Biochemist: The target is a putative metal-dependent hydrolase from Flavobacteriales: MMNLEQLKYPVGKFVKPESITKEIIDSAISEIENFPSLVKFEIQNLDEKDLQLKYRPEGWTITQVVHHCADSHINSYMRFKLALTENIPTIKPYEESLWAELPDNNLSPLVSLKLLEALHERWVYILKFSGKSCIG

The starting design is a 65-residue minibinder: RKKKVAIRLFALQARDMREQMLIFSEFGKSKDKIAYILDNAFEEEEEFFEKEKGGEKRDRRRRRR

Backbone model:
């Protein structure tokens, strides 16, 4: 069983590599490409009661986590396109917990899974088209 | 078990956010400015996790910077 710190930071905090190689970028694109399938694998056999389970006592339900993934990636995708098209884009943070309380979070997480699938398909297309750049 | 699904989903999300940050740092028009903004995006995810614990006041201070 993971301790509280592991639940807060399951993969550790981001530390930017000093050198970002083509191999690092290609791996990142592959991970982004696989993300919606991994979410689907985790939730595809869960029923209504399962989807209300929480990752910790005061945490979000499985449903909320999936909807958060979609909300997060909508914001990230938009920010990515702003970064590609503007020199100094305005990046607006959002209130994650407040978004998780909006009424669309009552929908099946499969709705957000469809969104992630479409969003990541477009995202990966751009990344593979532009992914020949490499620092180094 | 099925309770671990939520933990695995959150781990998947956190890992994906790390990969996104690498992508942003390499593809943006103003790489230095974008990298700074991306570092703060990691702090947003961290603050979200703290908010689920009840750390609401810390979250507000970071957003005002």
């Amino acid at each position: 069983m993971m301790n509280l710190e592991q639940l807060k930071y399951p993969v550790g905090k981001f530390v930017k590599p000093e050198s970002i190689t083509k191999e690092i970028i290609d791996s990142a694109i592959s991970e982004i490409e696989n993300f919606p399938s991994l979410v689907k694998f985790e939730i595809q056999n869960l029923d209504e009661k399962d989807l209300q389970l929480k990752y910790r006592p005061e945490g979000w339900t499985i449903t909320q986590v999936v909807h958060h993934c979609a909300d997060s990636h909508i914001n990230s995708y938009m920010r990515f396109k702003l970064a590609l098209t503007e020199n100094i884009p305005t990046i607006k943070p959002y209130e994650e917990s407040l978004w998780a309380e909006l009424p669309d979070n009552n929908l099946s997480p499969l709705v957000s899974l469809k969104l992630l699938e479409a969003l990541h398909e477009r995202w990966v297309y751009i990344l593979k088209f532009s992914g020949k750049s490499c620092i180094g | 078990r099925k309770k671990k699904v939520a933990i695995r989903l959150f781990a998947l999300q956190a890992r994906d956010m790390r990969e996104q940050m690498l992508i942003f740092s390499e593809f943006g028009k103003s790489k230095d400015k974008i990298a700074y903004i991306l570092d703060n995006a990691f702090e947003e995810e961290e603050e979200f996790f703290e908010k689920e614990k009840g750390g609401e006041k810390r979250d507000r201070r970071r957003r005002r910077r």

Where does it sit?

Structural biologist: Its first helix runs along target F35, H73 and F80, and after a short loop its second passes target R79 and W60. All structures and binding effects here are computed, with no binder made or measured.

Biochemist: The first trial is E19->A, in the binder's first helix. What happens?

Structural biologist: E19 lies against target A28, E31 and I32. The mutant is expected to be a stronger binder and becomes the incumbent. Alanine keeps those neighbors, and binder L22 reaches target A28. Removing a negative charge beside target E31 probably helps.

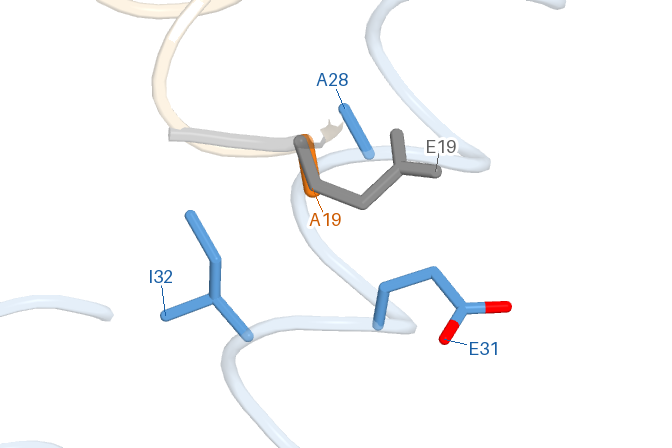
E19->A near target A28, E31 and I32, with the old side chain gray, the new orange and the target blue. The close-ups each come from a single predicted structure, whose polar contacts are dashed; the text goes by what most predictions agree on, which may be fewer bonds.

Biochemist: And R8->G/S25->G, in the same helix?

Structural biologist: R8 forms a salt bridge with target E42, and S25 touches target F14 and K16. Predicted affinity is lower, so both are dropped. Neither glycine holds a steady contact, and glycine's flexibility may also loosen the helix.

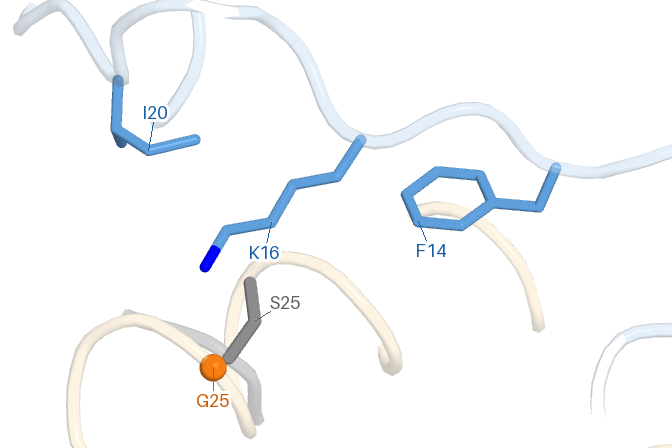
S25->G near target F14, K16 and I20.

Biochemist: What about L22->I/F48->E, one in each helix?

Structural biologist: L22 meets target P17, I24 and A28, while F48 rests on target W60 and H68. The pair is predicted to be tolerated, without displacing the incumbent. Isoleucine trades target P17 for F14. Glutamate gives up the ring's packing, and the contacts don't explain why that costs so little.

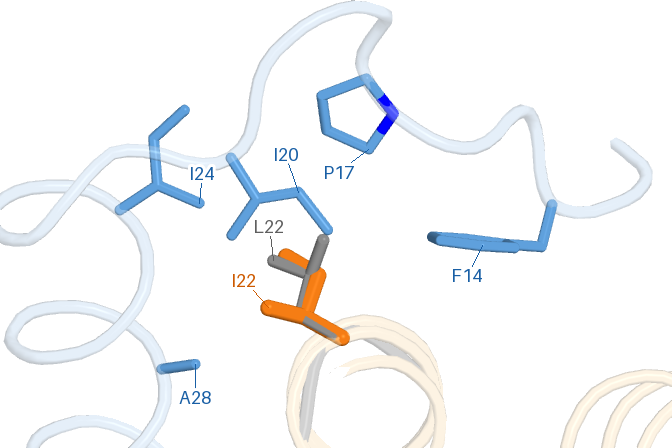
L22->I amid target F14, P17, I20, I24 and A28.

Biochemist: Next is D16->A/E46->Y.

Structural biologist: D16 touches target F35 and hydrogen-bonds to target H73; E46, in the second helix, touches target Y9 and V11. Predicted affinity hardly moves, and the incumbent stays. Alanine retains only target F35, and tyrosine only target V11. The hydrogen bond may be dispensable, unless the tyrosine compensates.

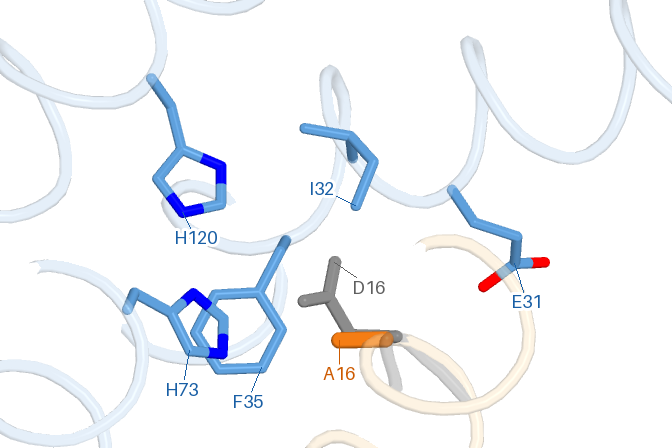
D16->A with target E31, I32, F35, H73 and H120.

Biochemist: How does Q20->F/F49->T fare?

Structural biologist: Q20 hydrogen-bonds to target S76 and leans on target W123, while F49 has no stable partner. Together they are predicted to impair binding and are discarded. Threonine touches target K8, and phenylalanine contacts target S76, F80 and W123. Losing the hydrogen bond may outweigh that packing, though either mutation could be responsible.

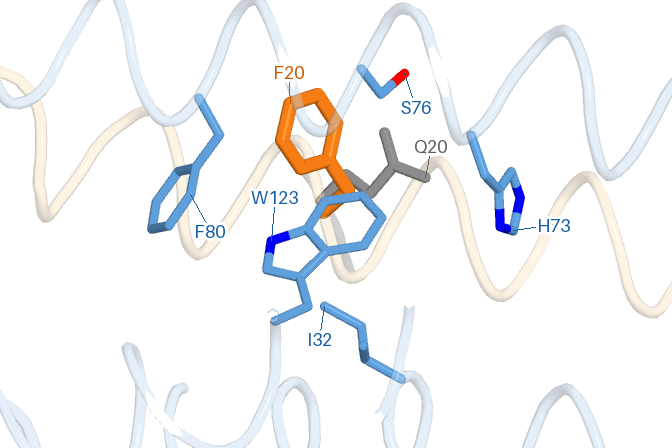
Q20->F with target I32, H73, S76, F80 and W123.

Biochemist: And K33->Y/E45->N, in the second helix?

Structural biologist: K33 rests on target I88, and E45 hydrogen-bonds to target H68. Binding is predicted to be much the same, so neither is kept. Tyrosine adds target P89, and asparagine bonds to target H68 and S72. Extra contacts need not bring a gain.

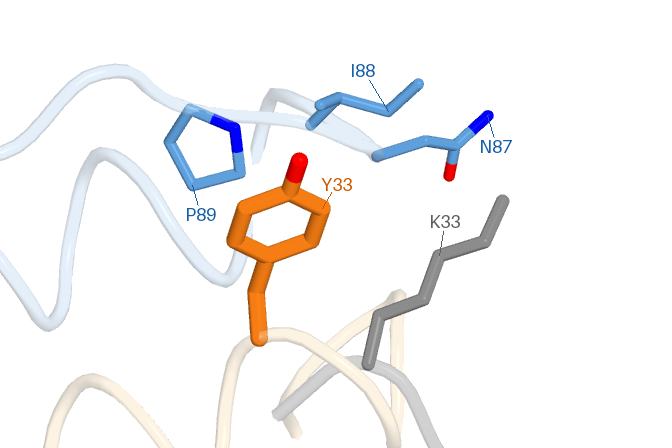
K33->Y beside target N87, I88 and P89.

Biochemist: What does F10->Y/E26->Y do?

Structural biologist: In the first helix, F10 sits against target Y55 and V65, and E26 against target I25. The pair is predicted to be advantageous and joins the incumbent. Y10 adds target L7, and Y26 adds target I20. A ring plausibly suits those isoleucines better than a carboxylate, but the credit can't be divided.

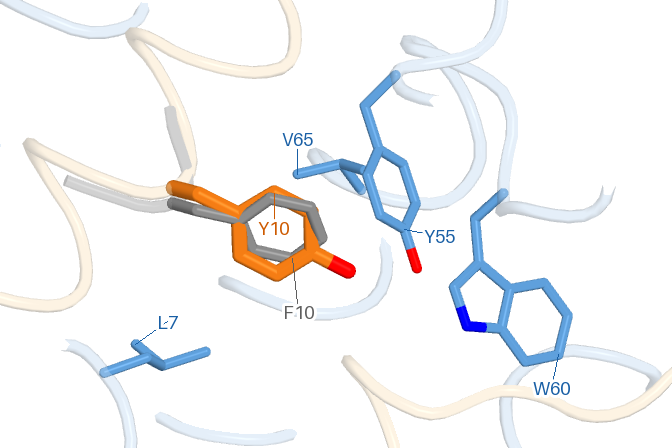
F10->Y with target L7, Y55, W60 and V65.

Biochemist: Then A14->L/E44->D?

Structural biologist: A14 grazes target P10. E44, in the second helix, makes a salt bridge with target R79 and a hydrogen bond to the target Y94 backbone. This is expected to be a weaker binder and is set aside. Neither replacement holds a contact, and binder Q13 loses its hydrogen bonds to target S72 and H73. Aspartate may be too short, although leucine could contribute.

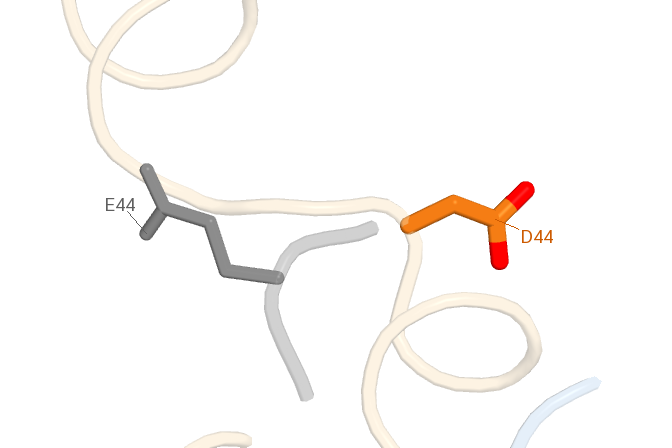
E44->D, with the old binder overlaid on the new pose and no target residue near enough to draw.

Biochemist: What about E44->F alone?

Structural biologist: It replaces that same link to target R79 and Y94. Predicted affinity is far lower, so glutamate stays. The ring touches only target P93, and binder Q13 again loses its hydrogen bonds. Both variants suggest that this position needs charge and reach together.

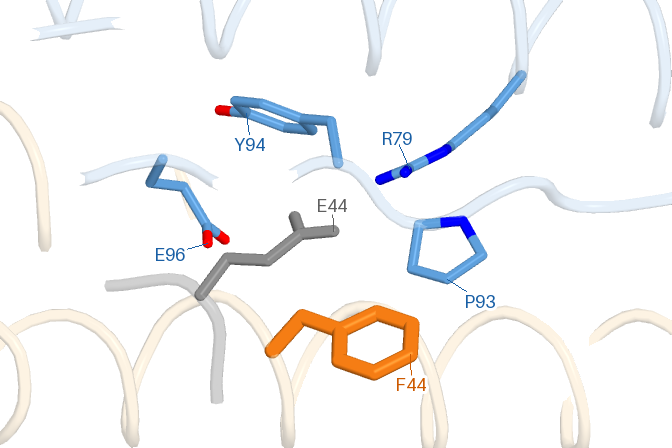
E44->F with target R79, P93, Y94 and E96.

Biochemist: And Q20->L alone?

Structural biologist: Q20 still engages target S76 and W123. The mutation is predicted to be severely damaging and is rejected. Leucine nestles against target I32 and W123 but, like phenylalanine, cannot hydrogen-bond to target S76. The polar amide seems to matter.

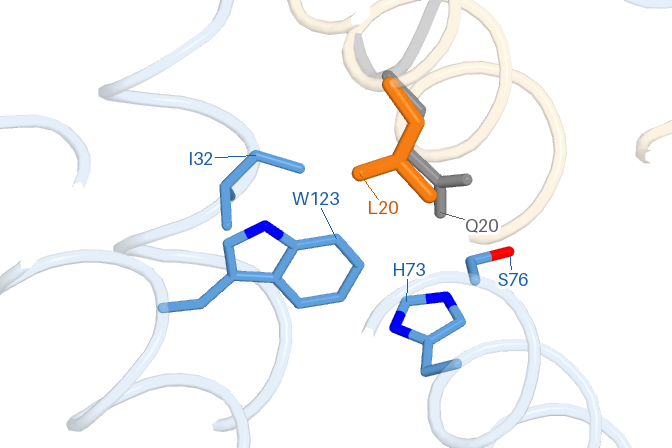
Q20->L with target I32, H73, S76 and W123.

Biochemist: Next, A41->I/G55->E, in the second helix.

Structural biologist: A41 only brushes target R79, and G55 has no lasting contact. These are predicted to improve binding, and both carry forward. Isoleucine packs against target S76 and R79, perhaps filling spare room. E55 gains no partner but could steady the helix, so either may help.

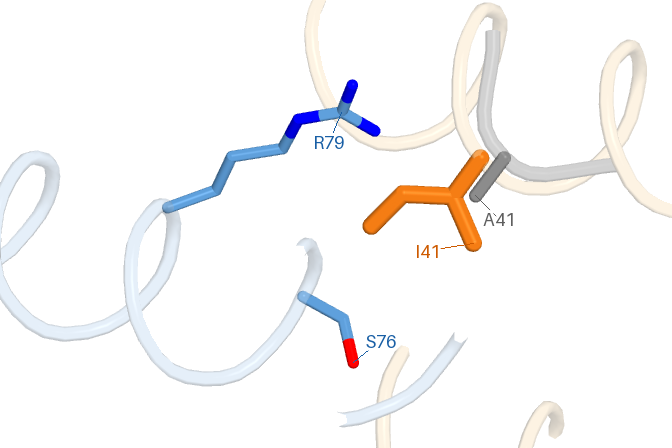
A41->I beside target S76 and R79.

Biochemist: What about E56->V/D59->E, farther along?

Structural biologist: Neither original residue touches the target consistently. Predicted affinity is about level, leaving the incumbent in place. The replacements find no partners either, which probably explains it.

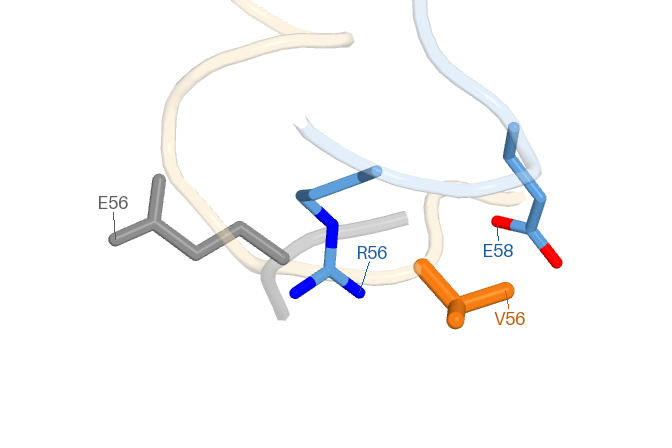
E56->V near target R56 and E58, with the old binder overlaid on the new pose.

Biochemist: And K29->E/E47->V?

Structural biologist: K29, in the loop, touches target L84 and forms a backbone-to-backbone hydrogen bond with target A83. E47 lies near the like-charged target E96. The pair is predicted to be damaging and is not retained. Valine touches target E96, but E29 loses its hold. Its charge may disfavor the region around target E86, though valine could share the blame.

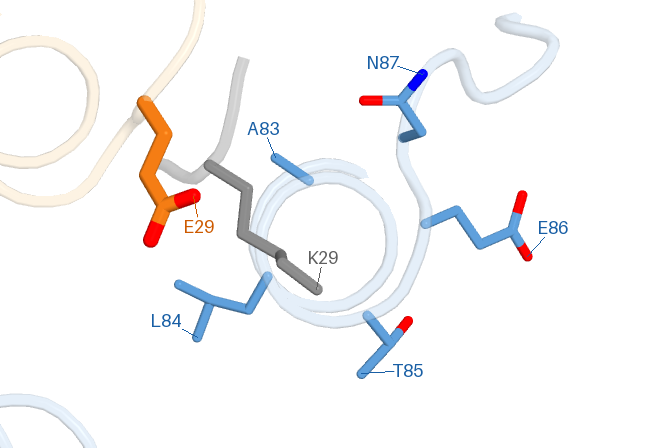
K29->E beside target A83, L84, T85, E86 and N87.

Biochemist: How about D16->R/K33->R?

Structural biologist: D16 meets target F35 and H73, and K33 now meets target I88 and P89. This is expected to be a much weaker binder, so the incumbent stands. Yet R16 hydrogen-bonds to target S72, H73 and S76, and R33 to the target P89 backbone. Binder I23 leaves target W123 and binder I41 leaves target S76, so arginine at 16 may crowd the site, but its effect isn't isolated.

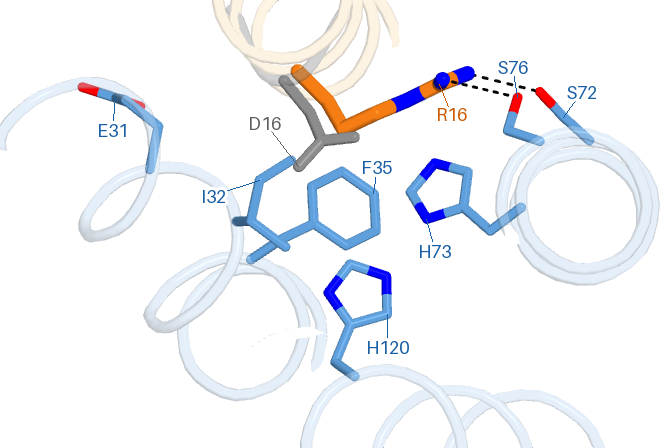
D16->R among target E31, I32, F35, S72, H73, S76 and H120.

Biochemist: Then F24->M/D39->E?

Structural biologist: F24, in the first helix, covers target R79, F80 and A83; D39 skims target F14. Predicted affinity falls, and neither is adopted. Methionine loses target A83, and glutamate has no steady contact. The ring may fill this patch better, if the loss comes from position 24.

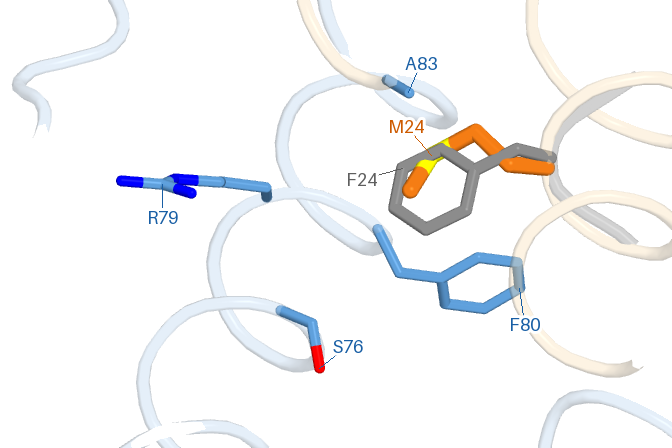
F24->M with target S76, R79, F80 and A83.

Biochemist: And K33->E/E47->I?

Structural biologist: K33 lies on target I88 and P89, and E47 near target E96. The combination is predicted to impair binding and is left out. E33 keeps its neighbors and I47 touches target E96 and S97, but binder F48 loses its backbone hydrogen bond to target W60. Both trials with a beta-branched residue at 47 lose ground, perhaps because such residues suit helices poorly, though each includes another mutation.

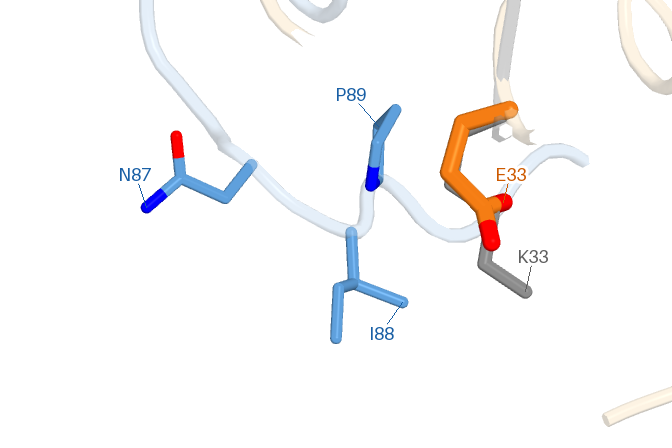
K33->E beside target N87, I88 and P89.

Biochemist: Which design is best overall?

Structural biologist: The one carrying F10->Y/E19->A/E26->Y/A41->I/G55->E, with a confidently modelled interface and far higher predicted affinity than the start: RKKKVAIRLYALQARDMRAQMLIFSYFGKSKDKIAYILDNIFEEEEEFFEKEKGEEKRDRRRRRR

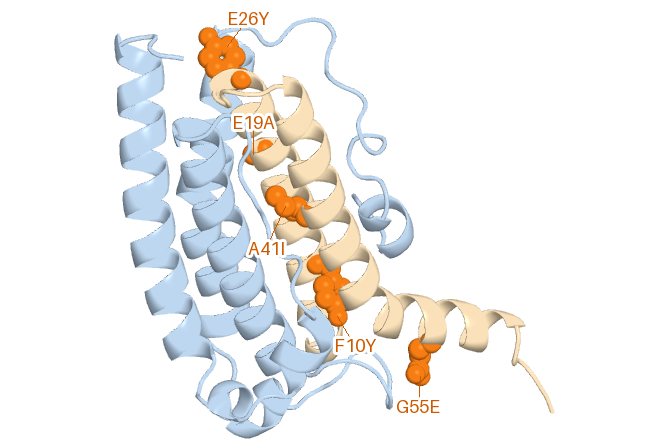
The final complex, target pale blue and binder pale orange, with side chains changed from the start as orange spheres.

Biochemist: So what does this target want from a binder?

Structural biologist: Most clearly, the predictions favor glutamine at binder position 20 for target S76, glutamate at 44 for target R79 and Y94, and alanine over glutamate at 19, beside target E31. Paired mutations tentatively support tyrosines at 10 and 26 and isoleucine at 41, along with keeping R8, F24 and K29. Binder I23 and F27 supply hydrophobic packing around target F80 and L127, and binder Q13 bonds to target S72 and H73, though these are never varied.

The predictions disfavor hydrophobic replacements at 20 and 44. Less certainly, they argue against aspartate at 44, arginine at 16, glycines in the first helix and beta-branched residues at 47.